Designing a minibinder for a SnoaL-like domain protein

An arginine on a target helix, beside a proline-rich loop, marks this site on a SnoaL-like domain protein from Thermaceae. Every structure and binding outcome here comes from computation, not experiment.

Target sequence: MTRARYEAYIRRFNAQDLSVFEEFLWPEVRVLNGTLELLGREAMQAHYARIWRTFRETLEIERWVGDGEGVAVQMRAHFEALRDDPASPFGPVAAGERFEFEGLVLYRVQDGRFTEIRVAYNRFTHTDREGRKRELGIPH

Starting 68-residue binder: SPEDERIRRRLRREFAEALGRFLASIPSSPNPLERAIEAGFARRRFERLIAAGDFARAQMIVDYLESQ

Here is the predicted structure of the unmutated complex.
């Protein structure tokens, strides 16, 4: 996995293009995110389809380390609720609420596709509609 | 507190009933995998809200599941 190919993945992710997972995920990909475990490319697509129904999600890469077998990134993710959602992954939300992830993501790579994705949290922050911030625990 | 524990017991009962009906509807849903994802979000968040004593937001999850 080259940096240029990884950046192409991030651009399509940030466009909320669900078809990106067909190109970049191994069919039996494993995703580990807090206590959440997703098994398979279809589960990953369903997970993000449900999240992106409510949130605009934007990934920013602070640092990248990679070779042909793995990628590790220092990442920030921004979530903005575009609508009310009582069953969001972060609990009931109202439109305009925001969340921010700061942490590390480790990818295993085979044939230019992710076989495993692990998310480790440094910080998870909520911002209400009035701009008040509070630090949360791991969302998953 | 005894009052908080009474509220927790009621909400847990209501949640279990709502979730059971929601889960039973999944096989016939047009988007069964997405509905399963949603059920997982609701279950994990309900437990955290109950533990934290945020009964208003826990009730919101129950009401949502019942409306589906």
């Amino acid at each position: 996995m080259t940096r240029a190919r990884y950046e192409a993945y991030i651009r399509r992710f940030n466009a909320q293009d669900l078809s990106v997972f067909e190109e970049f995920l191994w069919p039996e990909v494993r995703v580990l995110n807090g206590t959440l475990e997703l098994l398979g490319r279809e589960a990953m697509q369903a997970h993000y389809a449900r999240i992106w129904r409510t949130f605009r999600e934007t990934l920013e890469i602070e640092r990248w380390v990679g070779d042909g077998e793995g990628v590790a990134v220092q990442m920030r993710a921004h979530f903005e609720a575009l609508r009310d959602d009582p069953a969001s992954p972060f609990g009931p939300v109202a439109a305009g609420e925001r969340f921010e992830f700061e942490g590390l993501v480790l990818y295993r790579v085979q044939d230019g596709r992710f076989t495993e994705i692990r998310v480790a949290y440094n910080r998870f922050t909520h911002t209400d509609r009035e701009g008040r911030k509070r630090e949360l625990g791991i969302p998953h | 507190s005894p009052e908080d524990e009474r509220i927790r017991r009621r909400l847990r009962r209501e949640f279990a009933e709502a979730l059971g009906r929601f889960l039973a509807s999944i096989p016939s849903s047009p988007n069964p995998l997405e509905r399963a994802i949603e059920a997982g979000f609701a279950r994990r968040r309900f437990e955290r809200l109950i533990a934290a004593g945020d009964f208003a937001r826990a009730q919101m999850i129950v009401d949502y599941l019942e409306s589906q």

Each trial makes replacements in the working design, the best binder so far.

1. Binder Arg44 grazes target Thr35 and Leu36. Is Arg44→His expected to keep, gain or lose binding? It is likely to lose a great deal. Histidine reaches target His140 and the Pro139 backbone, but binder Arg45 and Arg48 lose hydrogen bonds to the target backbone, probably a poor exchange.

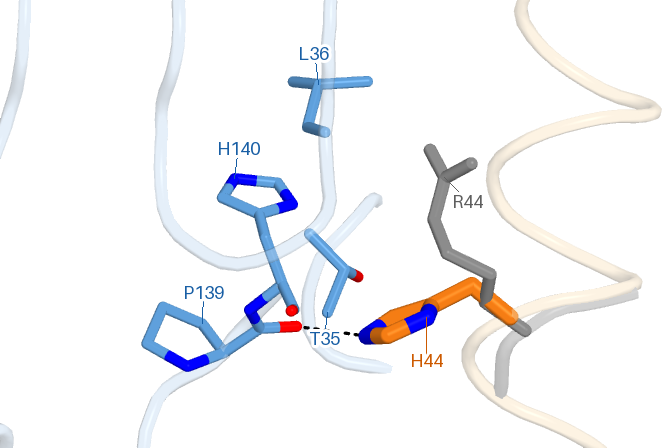
Arg44→His near target Pro139 and His140, with the old side chain gray, the new one orange and target residues blue. Each close-up shows one of several predicted models, with close polar atoms joined by dashes; a bond that most other predictions lack is treated as absent in the text.

2. Binder Glu38 forms salt bridges with target Arg50 and Arg53. Does Glu38→Trp make a stronger predicted binder? No, a far weaker one. No reliable pose emerges, perhaps because a bulky neutral ring cannot pair with the arginines as an acid does.

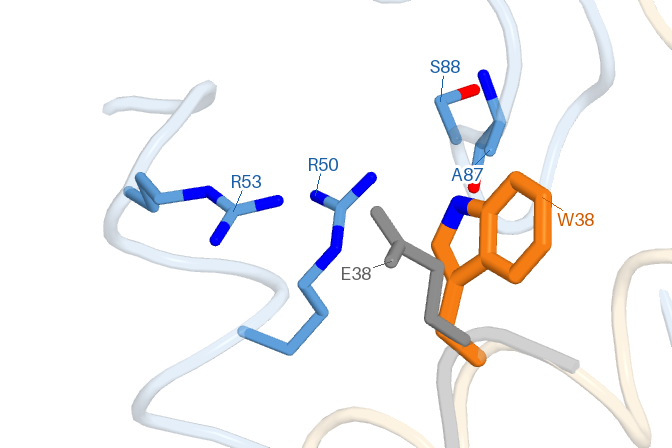
Glu38→Trp, overlaid on the earlier pose, with target Arg50 and Arg53.

3. Binder Ile37 touches target Ala46, His47 and Arg50, while binder Arg45 hydrogen-bonds to the target backbone at Pro89 and Pro139. Should Ile37→Trp with Arg45→Leu count as a gain? No, predicted binding falls sharply. The binder's placement becomes uncertain; crowding by tryptophan or leucine's inability to form those bonds could be responsible.

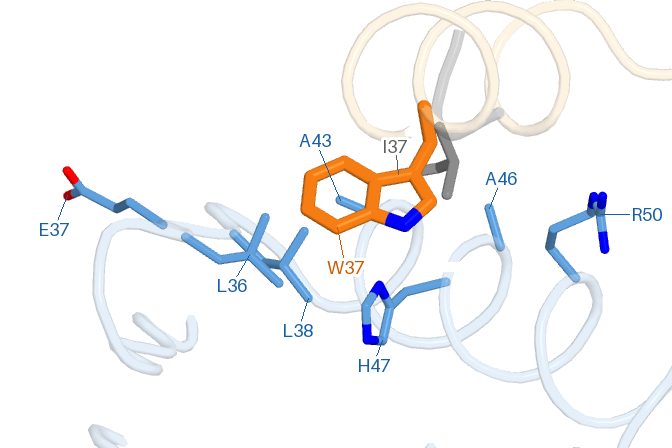
Ile37→Trp, overlaid on the earlier pose, with target Ala46, His47 and Arg50.

4. Binder Phe41 nestles among target His47, Arg50, Ile51, Ser88 and Pro89. What is Phe41→His expected to do to binding? A large loss is likely. The complex has no dependable arrangement, suggesting that a smaller, more polar ring suits this pocket poorly.

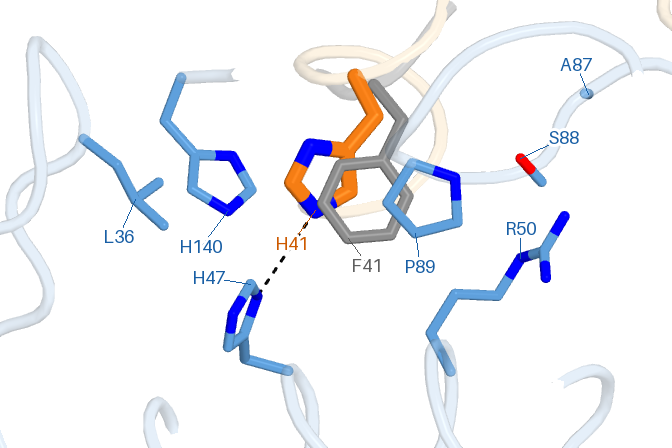
Phe41→His with target His47, Arg50 and Pro89.

5. Binder Phe41 occupies that pocket, while neighbouring Ala42 makes no lasting contact. Does Phe41→Trp with Ala42→Leu strengthen predicted binding? Yes, and both enter the working design. Tryptophan lies against target His47, Arg50, Ile51 and Pro89, and leucine reaches Ala87. Together they probably bury more nonpolar surface.

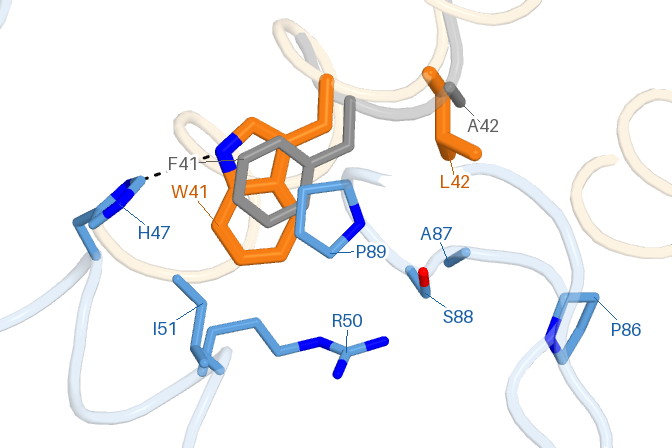
Phe41→Trp and Ala42→Leu with target His47, Arg50, Ile51, Ala87 and Pro89.

6. Binder Glu38 pairs with target Arg50, and binder Arg44 now rests on target Leu36. Should Glu38→Asn with Arg44→Glu be considered a gain? No, modelled binding drops steeply. No trustworthy pose remains. Asparagine cannot keep the salt bridge, although the charge reversal may also matter.

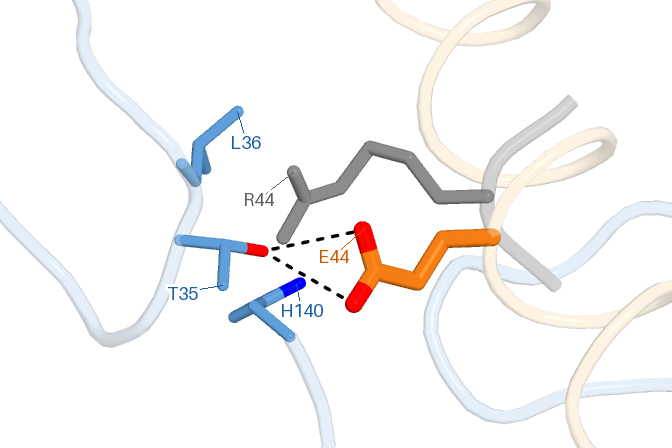
Arg44→Glu with target Thr35, Leu36 and His140.

7. Binder Asn31, in a loop, has no steady partner, while Glu38 meets target Arg50 and Ala87. Is Asn31→Asp with Glu38→Asp expected to keep, gain or lose binding? A heavy loss is likely. Asp31 stays unengaged and Asp38 keeps those partners, but binder Trp41 loses target Arg50 and Ile51, hinting at a shifted helix.

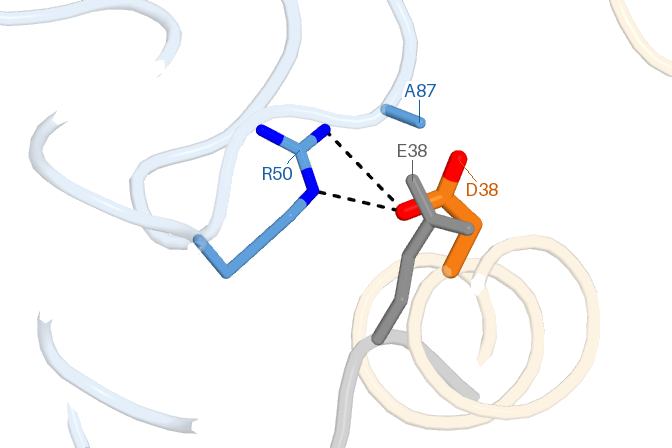
Glu38→Asp with target Arg50 and Ala87.

8. Binder Glu34 forms a salt bridge with target Arg53; binder Arg57 hydrogen-bonds to the target's Pro92 backbone, near Arg134. Does Glu34→Ile with Arg57→Glu give a stronger predicted binder? No, a much weaker one. The pose is uncertain. Losing those polar links may outweigh any relief of repulsion between the arginines.

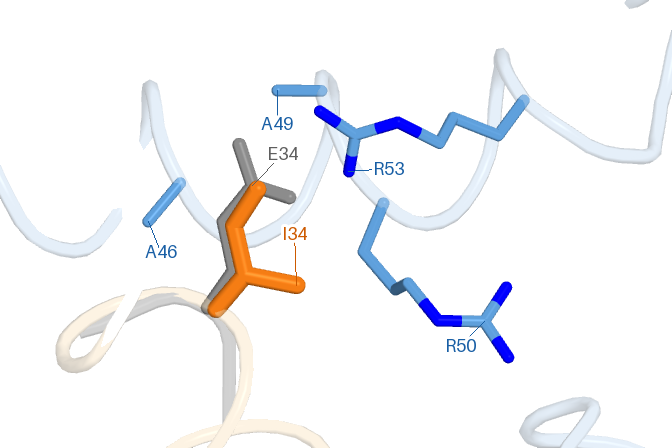
Glu34→Ile, overlaid on the earlier pose, with target Ala46 and Arg53.

9. Leu33, early in the binder's second helix, leans on target Glu42 and Ala46. Should Leu33→Val count as a gain? No, it loses predicted binding. Valine only brushes target Ala46 and seems too short to cover this patch.

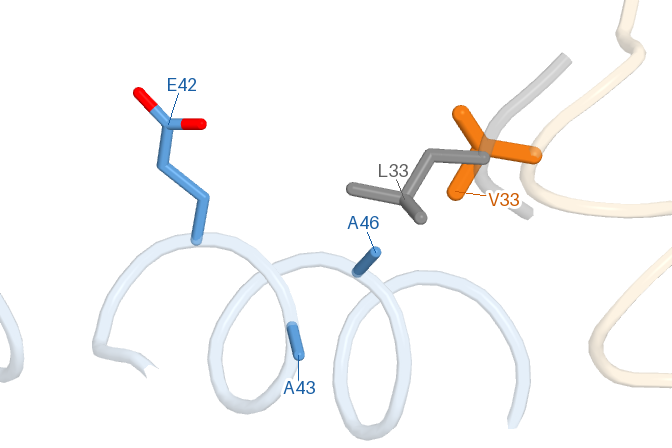
Leu33→Val with target Glu42, Ala43 and Ala46.

10. Binder Glu34 meets target Ala46 and Arg53, and binder Ile61 touches target Pro92. How is binding expected to fare with Glu34→Gln and Ile61→Leu? It is likely to fall greatly. Glutamine touches target Ala46 and Arg50, and leucine retains Pro92. The missing salt bridge is a plausible cause, though neither replacement is tested alone.

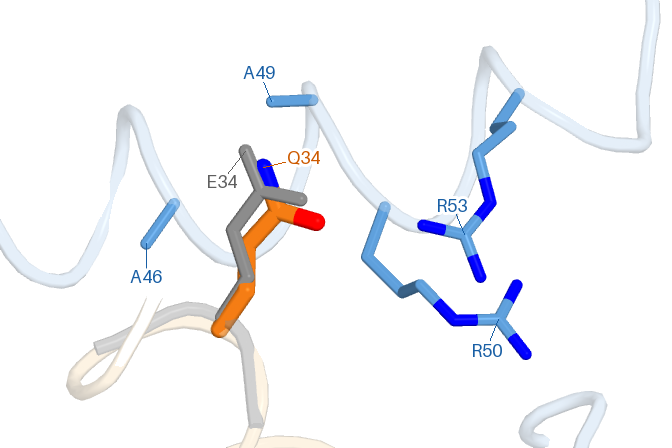
Glu34→Gln with target Ala46, Arg50 and Arg53.

11. Binder Leu42 contacts target Ala87, and binder Arg57 holds target Pro92. Is the variant with Leu42→Tyr and Arg57→Glu predicted to bind more strongly? No, far more weakly. It finds no convincing placement. Sharing Arg57→Glu with trial 8 makes that reversal suspect, but tyrosine's bulk could contribute.

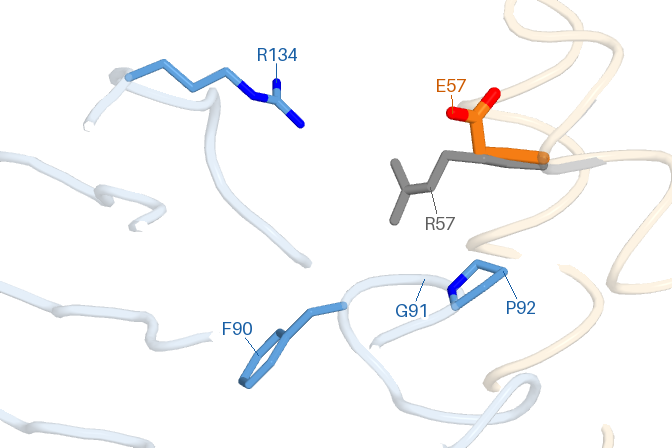
Arg57→Glu, overlaid on the earlier pose, with target Pro92 and Arg134.

12. Binder Glu38 spans target Arg50 and Ala87. Should Glu38→Asp alone be considered a gain? No, computed binding is much poorer. The salt bridge survives, yet binder Leu33 loses target Glu42 and binder Ile37 loses target His47. The shorter acid may pull the helix out of position to reach its partner.

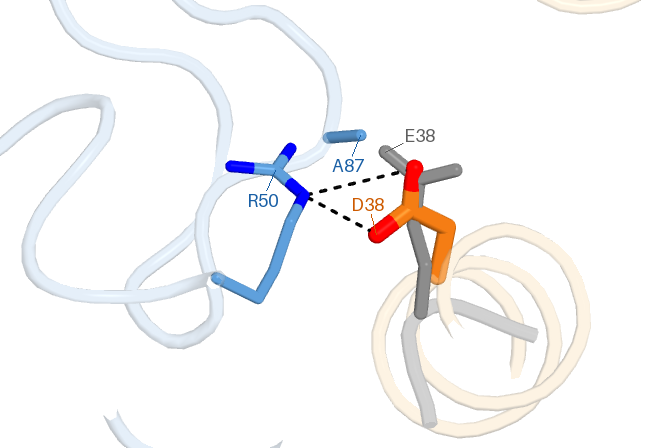
Glu38→Asp beside target Arg50 and Ala87.

13. Binder Trp41 sits against target His47, Arg50, Ile51 and Pro89. Is the reversion Trp41→Phe expected to keep, gain or lose binding? A large loss is likely. Phenylalanine picks up target Ser88 but misses Ile51. Since binder Leu42 stays, this isolates the value of tryptophan, whose larger ring probably fills the pocket better.

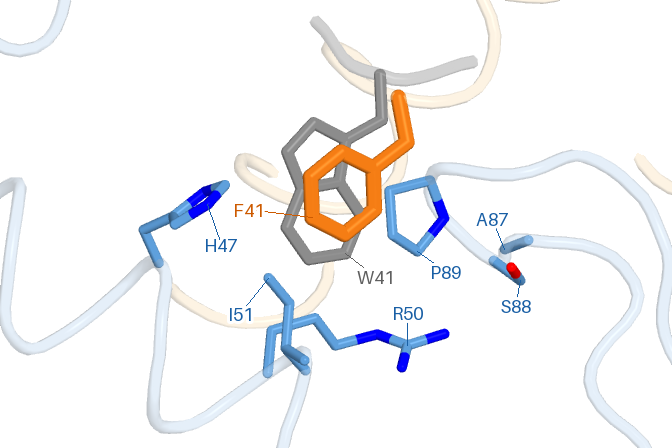
Trp41→Phe with target His47, Arg50, Ile51 and Pro89.

14. Binder Leu49 just skims target Pro92. Does Leu49→Gln make a stronger predicted binder? No, a weaker one. Glutamine finds no steady partner, and binder Arg45 loses its bond to the target's Pro89 backbone. Leucine may help by supporting the binder's own helices.

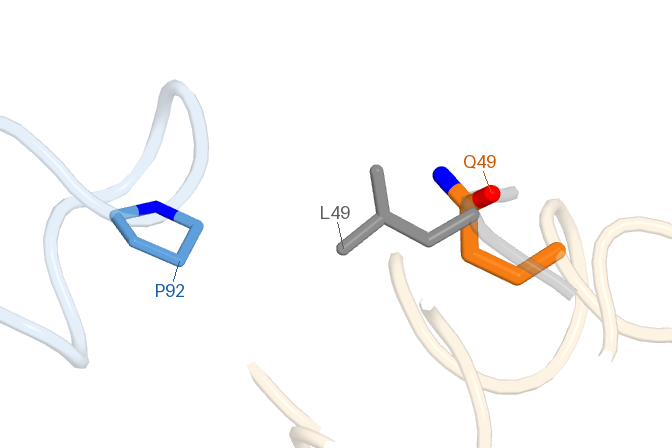
Leu49→Gln with target Pro92.

15. Binder Glu38 pairs with target Arg50, and binder Arg57 bonds to the target's Pro92 backbone. Should Glu38→Asp with Arg57→Tyr count as a gain? No, predicted binding suffers badly. No reliable pose is found. Aspartate is already costly alone, so tyrosine's effect remains unclear.

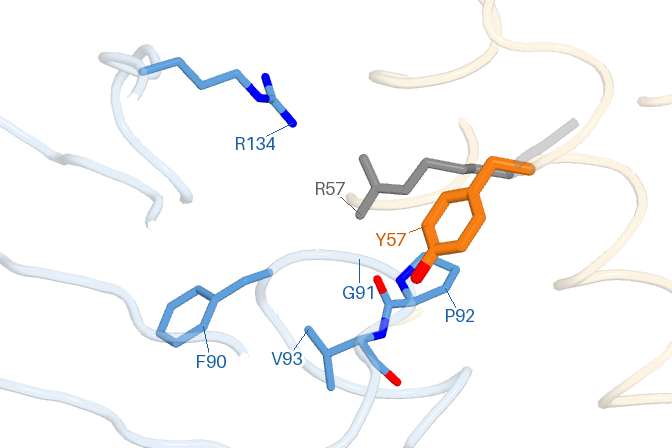
Arg57→Tyr, overlaid on the earlier pose, with target Pro92 and Arg134.

16. Binder Ile37 rests against target His47. What is Ile37→Met expected to do to binding? A loss is likely. Methionine adds target Ala43 and Ala46, so the contacts do not explain the result. Holding a more flexible side chain still may carry a cost.

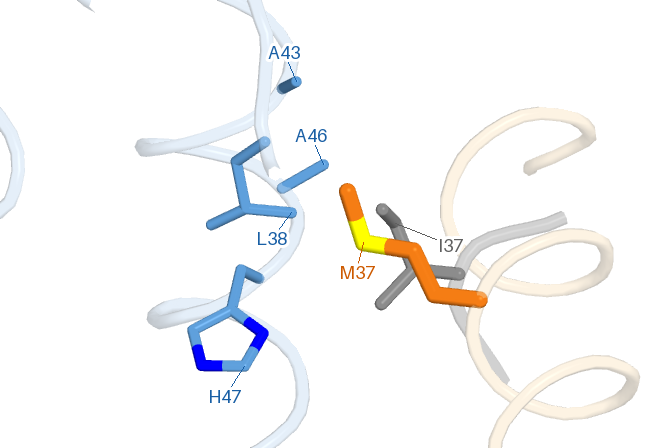
Ile37→Met with target Ala43, Ala46 and His47.

17. Binder Arg45 bonds to the target backbone at Pro89 and Pro139 and lies along Phe90 and Gly91. Is the Arg45→Asn variant predicted to bind more strongly? Yes, and it becomes the working design. Asparagine hydrogen-bonds to the target backbone at Ser88 and Pro89 and touches Gly91, while binder Arg44 gains target His140. A compact amide probably fits this loop more neatly.

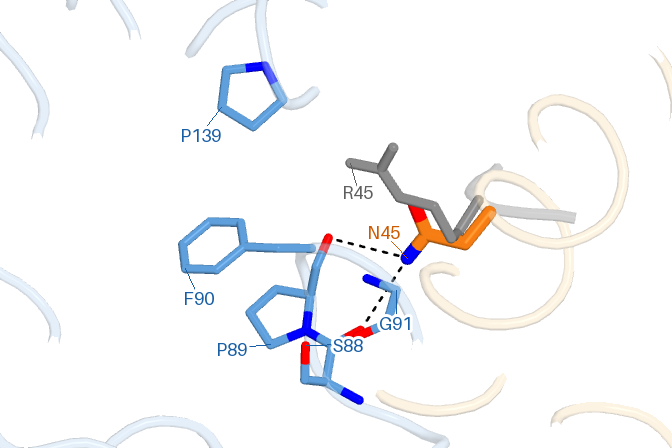
Arg45→Asn with target Ser88, Pro89, Gly91 and Pro139.

18. Binder Glu34 pairs with target Arg53, and binder Arg48 bonds to the target's Pro139 backbone. Should Glu34→Tyr with Arg48→Ala be considered a gain? No, modelled binding declines. Tyrosine lies across target Ala49, Arg50 and Arg53, while alanine makes no lasting contact. The new packing apparently cannot repay the lost polar links.

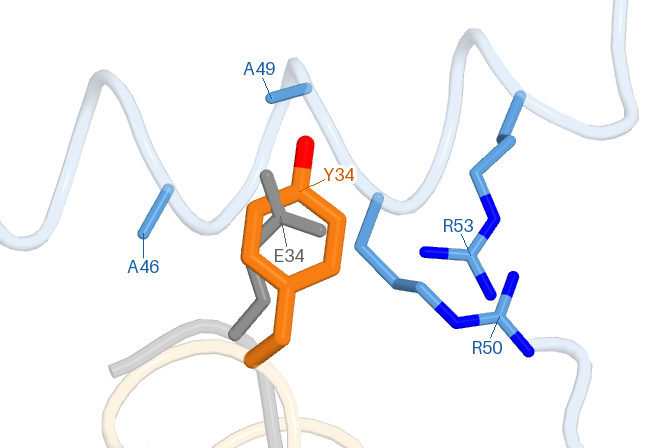
Glu34→Tyr with target Ala49, Arg50 and Arg53.

19. Ile61, on the binder's third helix, touches target Pro92. Is Ile61→Tyr expected to keep, gain or lose binding? It is likely to lose heavily. Tyrosine retains that contact, but binder Asn45 loses target Ser88 and Gly91, and binder Arg44 loses target His140. The larger ring may wedge the surfaces apart.

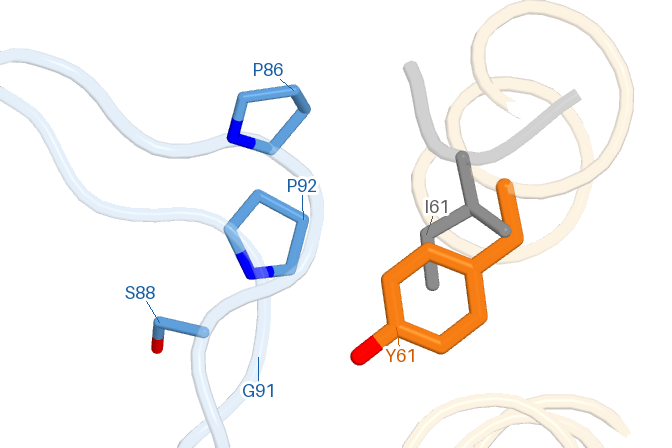
Ile61→Tyr with target Ser88, Gly91 and Pro92.

The best design comes from trial 17 and carries Phe41→Trp, Ala42→Leu and Arg45→Asn. Its predicted binding is far better than the starting design's, and its interface is modelled with confidence.

Final sequence: SPEDERIRRRLRREFAEALGRFLASIPSSPNPLERAIEAGWLRRNFERLIAAGDFARAQMIVDYLESQ

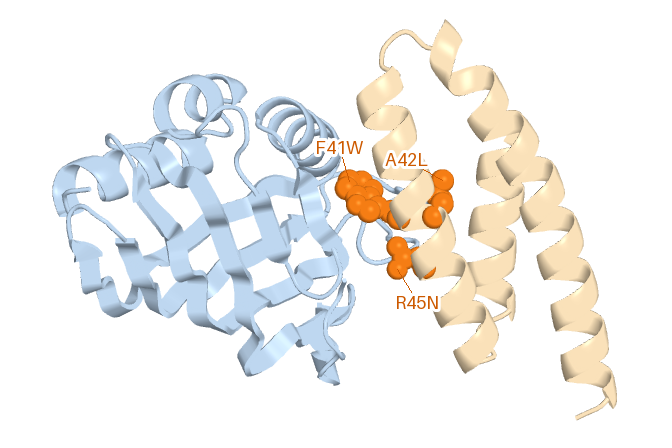
The final complex, with the target pale blue, the binder pale orange and its changed side chains, Trp41, Leu42 and Asn45, as orange spheres.

What does this target want from a binder? The predictions favor a helix that sets a large aromatic, Trp41, among target His47, Arg50, Ile51 and Pro89, and offers a short amide, Asn45, to the target backbone at Ser88 and Pro89. They favor glutamate at binder position 38 for target Arg50, where length matters as well as charge, and, less certainly, at 34 for target Arg53.

Around this centre, the favored design keeps aliphatic side chains: Leu33 and Ile37 against the target helix, Leu42 and Ile61 against the target loop, and Leu49 in support. Binder Arg48 and Arg57 meet target Pro139 and Pro92 respectively, though neither is tested alone. The predictions discourage smaller rings at binder position 41, shorter side chains at 33 or 38, bulky rings at 38 or 61, methionine at 37, histidine at 44 and glutamine at 49.